A minibinder against a YdhG-like protein, replacement by replacement

The surface this binder covers runs from the target's N-terminal tail and the adjoining helix across several strands and their loops, mixing hydrophobic side chains with lysines and histidines. The target is a YdhG-like domain-containing protein from Sphaerotilaceae, and the binder is a helical protein of 84 residues.

Target sequence: MRHLVRSSALVATYFDTLPPAQADIARALQRAVLAAAPDLDQVVKWGNLTFLHDGRHLLAISAHKAHVNLQVFCGAELAGGFPQLDGVGKGMRQLKQRQGQAVDDDLIARLVQACLALKTQSEH

Starting binder: PVNVFDWYFKKFLLFLLLAAVAAKQGKDFAIDYLEDDEEDEEMMKATFLPDDPDGDEKEKKIGRFFYGLMKDTAKTLLEIAKNQ

Modelled complex:
């Protein structure tokens, strides 16, 4: 997963595959994530834009027909503090961003910081 | 008009494009891109098999089709990459 999927051209290709409405939401989510954590690596896999911290999956943007999800790989551990997270998976939760809703930059920043804090605890 | 088949088909085409780019860069890049782990499996399920209680059964069948197609294609391409 080194130089292939970190290319700005490959990330741009991901956005080019999206309809304009989903692309606008996905770009807004990307900007909010990177504003909170500018050093995250980005890869495109399985048709989704994924953010990595130290080679591990942290978050992903998954575009759907009527909304865009921010997938939170450690979401089950965060669900108690983030009622906006949805889903029932083993660990993954998602924040659904619907068309017509403004992206909540403060919420995204708090999510990103909480995810990074769990990674820091794991390193202890 | 965007329909579910076209939606999932575009994700599949993006996967194929990036698999081809990885293969052009070398065997190890292709293997790394094509191998899946537990996190990749969760992501594929979230992508193609979202929990949608209001979802149309036809749309769910299309999602299951592309989930299987994506997994089978990745497995086949991975085997090809390992045997180069």
């Amino acid at each position: 997963m080194r130089h292939l999927v970190r290319s700005s051209a490959l990330v741009a290709t991901y956005f080019d595959t999206l309809p304009p409405a989903q692309a606008d939401i996905a770009r807004a989510l990307q900007r909010a994530v990177l504003a909170a954590a500018p050093d995250l690596d980005q890869v495109v896999k399985w048709g989704n834009l994924t953010f990595l911290h130290d080679g591990r999956h942290l978050l992903a943007i998954s575009a759907h027909k009527a909304h865009v999800n921010l997938q939170v790989f450690c979401g089950a551990e965060l669900a108690g503090g983030f009622p906006q997270l949805d889903g029932v998976g083993k660990g993954m939760r998602q924040l659904k961003q619907r068309q017509g809703q403004a992206v909540d930059d403060d919420l995204i920043a708090r999510l990103v910081q909480a995810c990074l804090a769990l990674k820091t605890q794991s390193e202890h | 008009p965007v329909n579910v088949f076209d939606w999932y088909f575009k994700k599949f085409l993006l996967f194929l494009l990036l698999a081809a780019v990885a293969a052009k860069q070398g065997k190890d890049f292709a293997i790394d891109y094509l191998e899946d782990d537990e996190e990749d499996e969760e992501m594929m399920k979230a992508t193609f098999l979202p929990d949608d209680p209001d979802g149309d059964e036809k749309e769910k069948k299309i999602g299951r089709f592309f989930y299987g197609l994506m997994k089978d294609t990745a497995k086949t391409l991975l085997e090809i990459a390992k045997n180069q």

At the outset, binder helix 1 lies against target Y14, T17 and the stretch from A63 to K65, while helix 3 crosses target K45, W46, H57 and F73. All structures and outcomes here are computed predictions, untested by experiment. Each step makes its replacements in the best design so far.

1. L34Y with E38H appears to have no effect on predicted binding. Leucine and tyrosine alike only graze target W46 from helix 2. In helix 3, the histidine gives up a salt bridge to target K90, and binder E35 also loses its backbone hydrogen bond to target K45, so neither link seems essential.

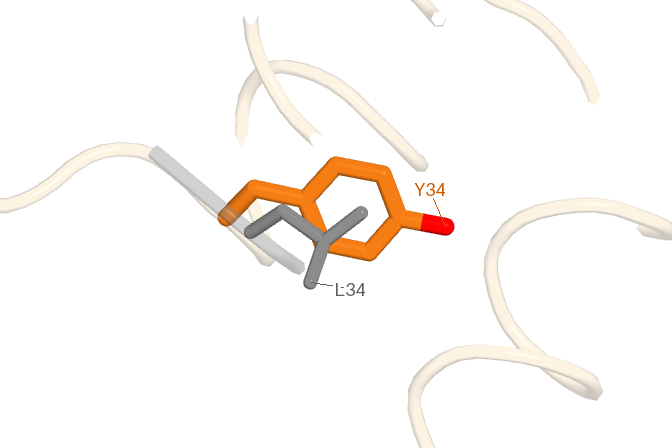
Binder L34Y, with the old side chain gray and the new one orange; target residues, blue in these close-ups, are too distant to be drawn here. Throughout, dashed lines are the polar contacts of just the one model drawn; the text goes by what most predictions agree on, which may be fewer bonds.

2. If A22I is engineered into this binder, the target is expected to find it much the same partner. The larger side chain on helix 1 trades target L4 for V5, one hydrophobic neighbour in the tail for another.

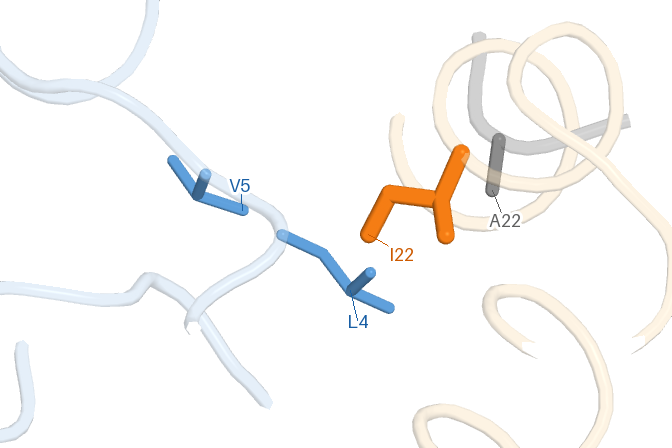
Binder A22I beside target L4 and V5.

3. Predicted binding by the variant with V21A and D32Q resembles that of the starting design. Both positions are marginal here: 21, in helix 1, shifts a light contact from target L4 to L10, and 32, in helix 2, still just brushes target K45.

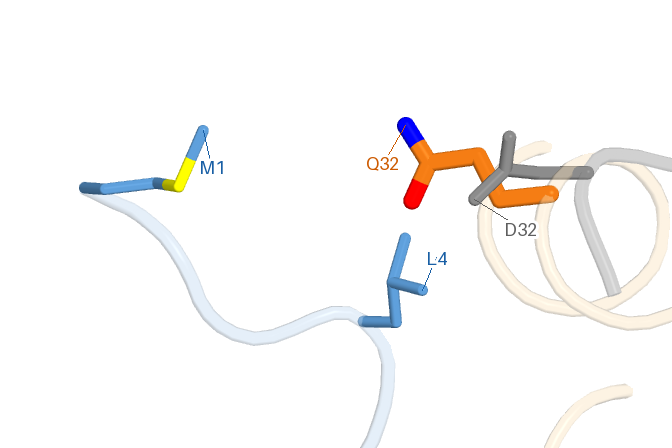
Binder D32Q with target M1 and L4.

4. In this binder, F29I does not appreciably alter modelled binding. The helix 2 phenylalanine skims target R2 and H3, and isoleucine meets target R6 just as lightly. The salt bridge from binder E59 to target K65 disappears without evident cost, and the starting design stays in place.

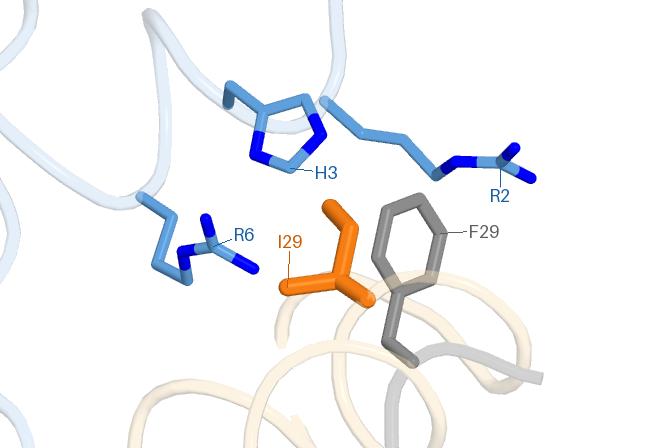
Binder F29I near target R2, H3 and R6.

5. The D36I replacement enhances predicted affinity for the target and is carried forward. From the loop between helices 2 and 3, both residues rest on target W46, but a hydrocarbon probably suits the indole better than a carboxylate, which is costly to shield from water. Among other shifts, binder D28 and F29 settle against target H3, while binder K11 and E35 lose hydrogen bonds to target A63 and K45, respectively.

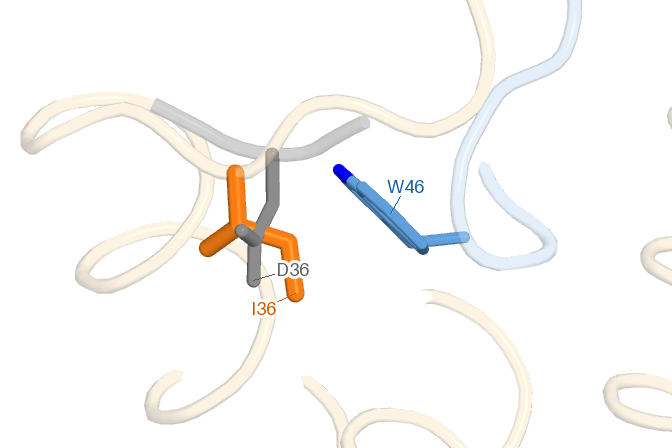
Binder D36I against target W46.

6. The L18S change helps computed binding and is kept along with D36I. The helix 1 leucine now lies on target L10, whereas serine hardly reaches target V5, L10 and V44. Its neighbours gain instead: binder L14 meets target T13 and G47, and binder V21 takes up target L10. A smaller residue may let the helix seat more closely.

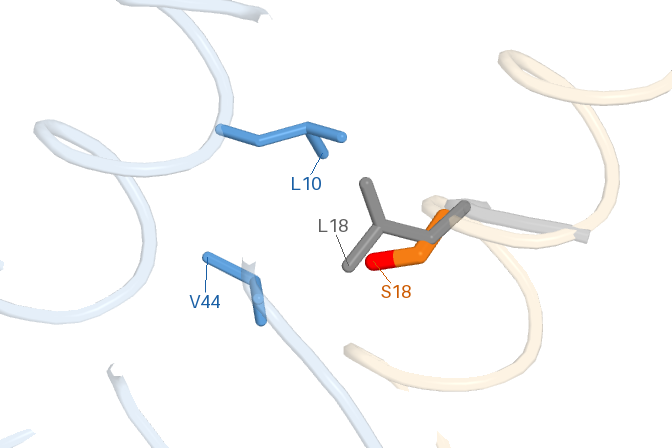
Binder L18S with target L10 and V44.

7. A46Q appears to have no real effect on predicted binding. Where the helix 3 alanine makes only glancing contacts, glutamine lies against target M92 and Q94 and hydrogen-bonds to the latter. Desolvating and ordering the side chain may cancel the gain.

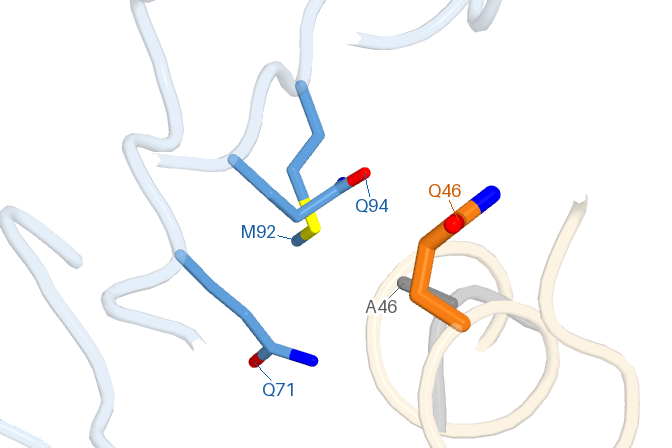
Binder A46Q among target Q71, M92 and Q94.

8. If W7L and M44L are engineered into this binder, the target is predicted to find it a tighter partner, and both join the best design so far. The helix 1 tryptophan spans target P19, Q22, A63, H64 and K65; leucine keeps only A63 and H64, while binder V2 takes over P19. In helix 3, leucine sits on target W46 as methionine does. Binder Y33 and E59 also gain packing on target V44 and K65, respectively. The overall fit may be closer, but neither replacement can be credited alone.

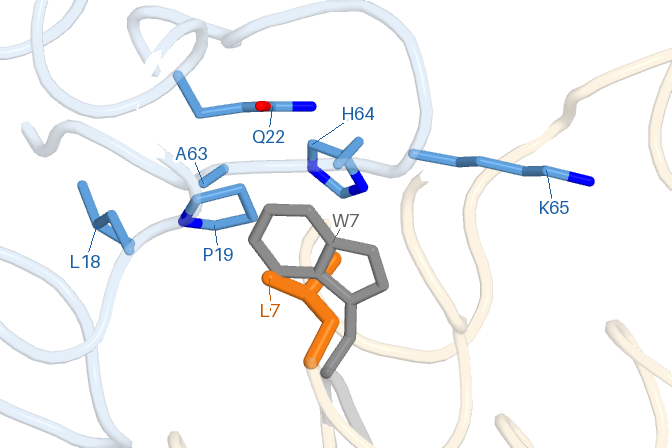
Binder W7L with target L18, P19, Q22, A63, H64 and K65.

9. Modelled binding by the F29H variant resembles that of the best design so far. Histidine keeps the helix 2 contact with target H3 but releases target L4. Binder Q25 picks up target V5 and the backbone of R6, while binder D32 and P50 lose packing on target H3 and H64, apparently an even exchange.

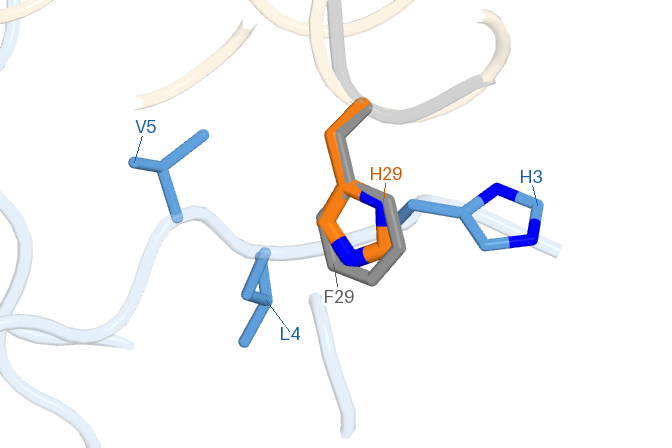
Binder F29H alongside target H3, L4 and V5.

10. In this binder, E39D leaves predicted binding essentially unaltered. The shorter acid in helix 3 still hydrogen-bonds to target H57 and lies against both it and target F73, so either length seems to serve.

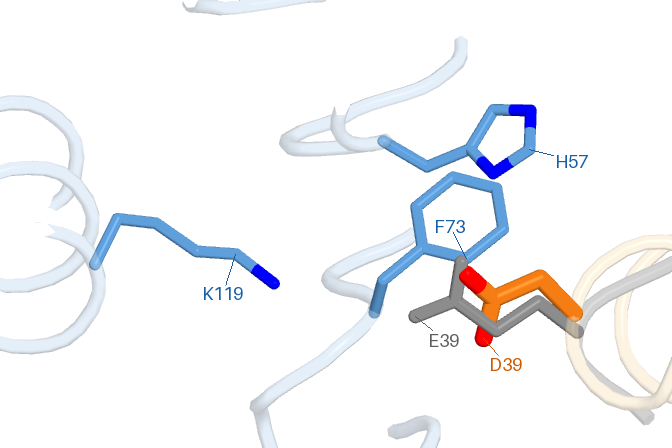
Binder E39D with target H57, F73 and K119.

11. The E35I replacement is neutral with respect to computed affinity. The loop glutamate only skirts target K45 and W46, whereas isoleucine contacts target R2. That arginine also forms a salt bridge with binder D40 and replaces target H3 as the packing partner of binder D32. The tail may simply be adopting another, equally favourable arrangement.

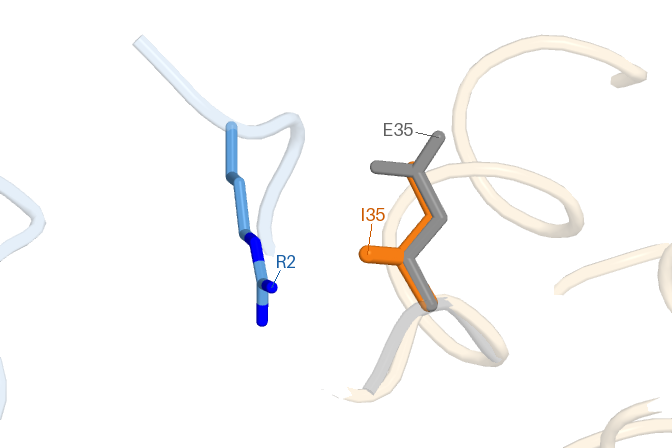
Binder E35I next to target R2.

12. The D32T change is neutral for predicted binding. By now the helix 2 aspartate hydrogen-bonds to both the backbone and side chain of target H3, and threonine retains only the packing. Binder Y33 and P50 lose packing on target V44 and H64 too. The contacts do not explain why this costs so little.

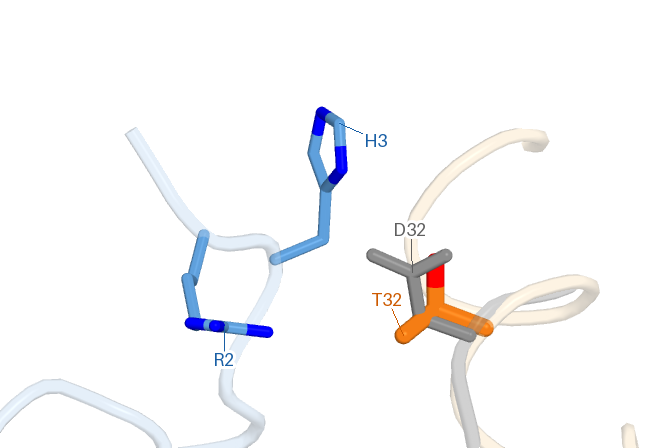
Binder D32T with target R2 and H3.

13. V4W with D40W appears to impair predicted binding. Position 4, in helix 1, contacts target K65 either way. In helix 3, tryptophan still touches target W46 but forfeits the aspartate's hydrogen bond to it and the salt bridge to target K45. Binder F15 and I36 also come off target W46, although binder M43 gains contacts. Disruption around that indole is the likely cause, but D40W is not tested alone.

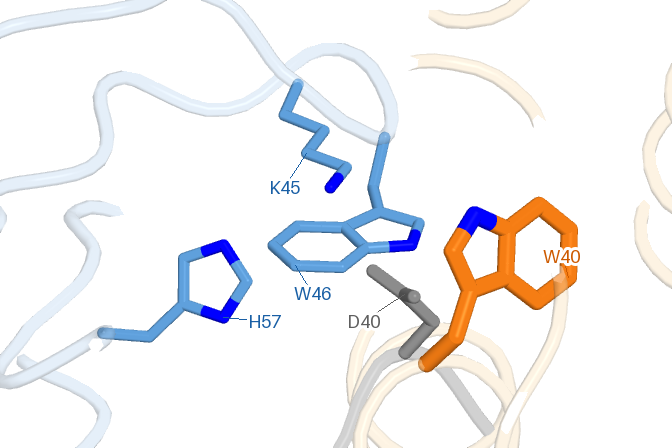
Binder D40W with target K45, W46 and H57.

14. If E35L is engineered into this binder, the target is expected to find it an essentially unchanged partner. Like glutamate, leucine in this loop stays at the fringe of target K45 and W46. Binder E42 loses a hydrogen bond to the backbone of target K90, with no clear penalty.

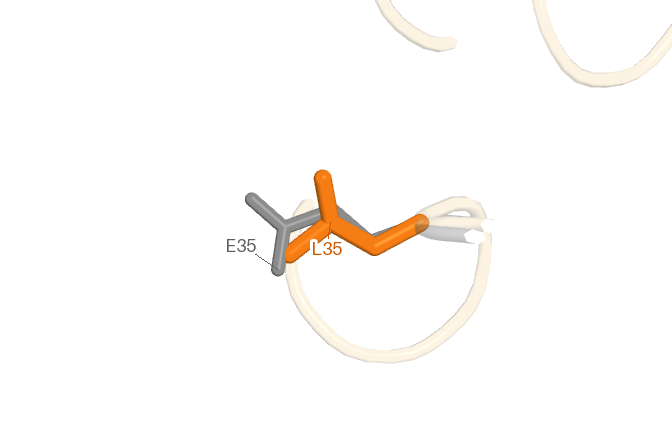
Binder E35L, with no target residue near enough to draw.

15. Predicted binding by the variant with S18T and E39D resembles that of the best design so far. Threonine, still smaller than leucine, restores packing from position 18 onto target L10, and aspartate again preserves the contacts with target H57 and F73. Binder Y33 loses its hold on target V5 and V44, perhaps offsetting any gain.

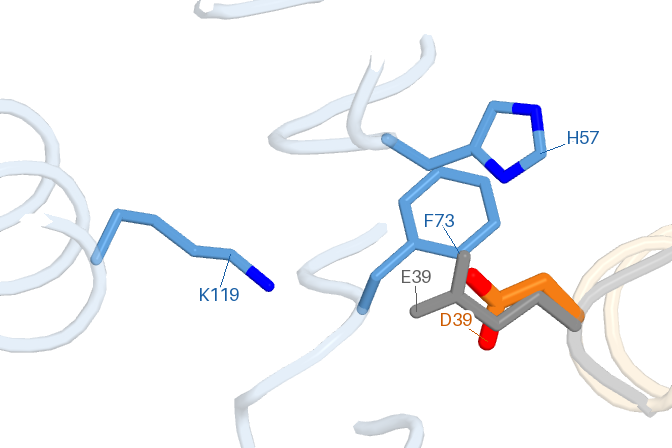
Binder E39D, here made together with S18T, beside target H57, F73 and K119.

16. In this binder, L7K with Y8I reduces predicted binding. In helix 1, lysine keeps target H64 and hydrogen-bonds to target Q22 but leaves A63, while isoleucine loses the tyrosine's faint contact with H64. Binder V2 and E59 both lose packing on target K65. A positive charge near that lysine may be unwelcome, though the two replacements cannot be separated.

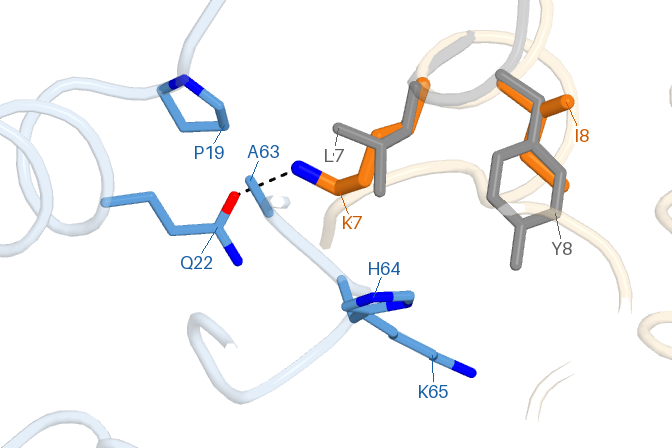
Binder L7K and Y8I with target P19, Q22, A63, H64 and K65.

The best design overall is that of step 8, carrying W7L, L18S, D36I and M44L. It ranks far above the start in predicted binding, and its interface is modelled with confidence.

Final binder: PVNVFDLYFKKFLLFLLSAAVAAKQGKDFAIDYLEIDEEDEEMLKATFLPDDPDGDEKEKKIGRFFYGLMKDTAKTLLEIAKNQ

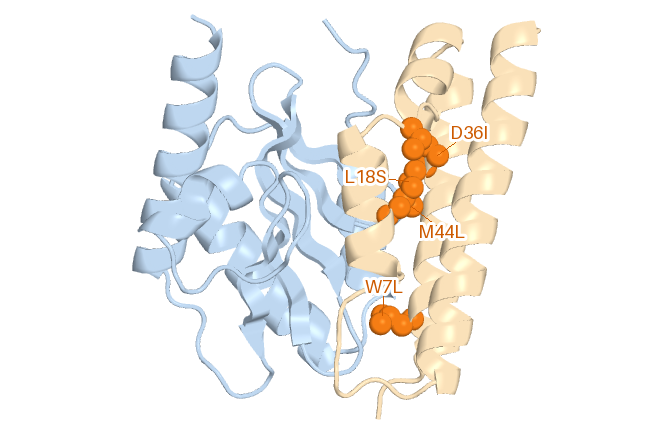
The whole final complex, with the target pale blue, the binder pale orange and the side chains that differ from the start as orange spheres.

The predictions favour, above all, a hydrophobic surround for target W46, supplied by binder F15, I36, M43, L44, M70 and A74. At its edge they favour keeping binder D40, which hydrogen-bonds to the indole and pairs with target K45. Binder position 39 meets target H57 with either acid, and binder K11 and T47, never varied here, hydrogen-bond to target N48.

Along helix 1, the favoured pattern is a small residue at 18, with hydrophobic L14, L17 and V21 lying against the target's helix, and leucine at 7, at least in company with L44. Remodelling contacts with the target's tail, or adding a hydrogen bond to its Q94, brings little predicted benefit. The things to avoid, each inferred from a paired replacement, are a bulky aromatic in place of binder D40 and a positive charge at binder position 7, near target K65.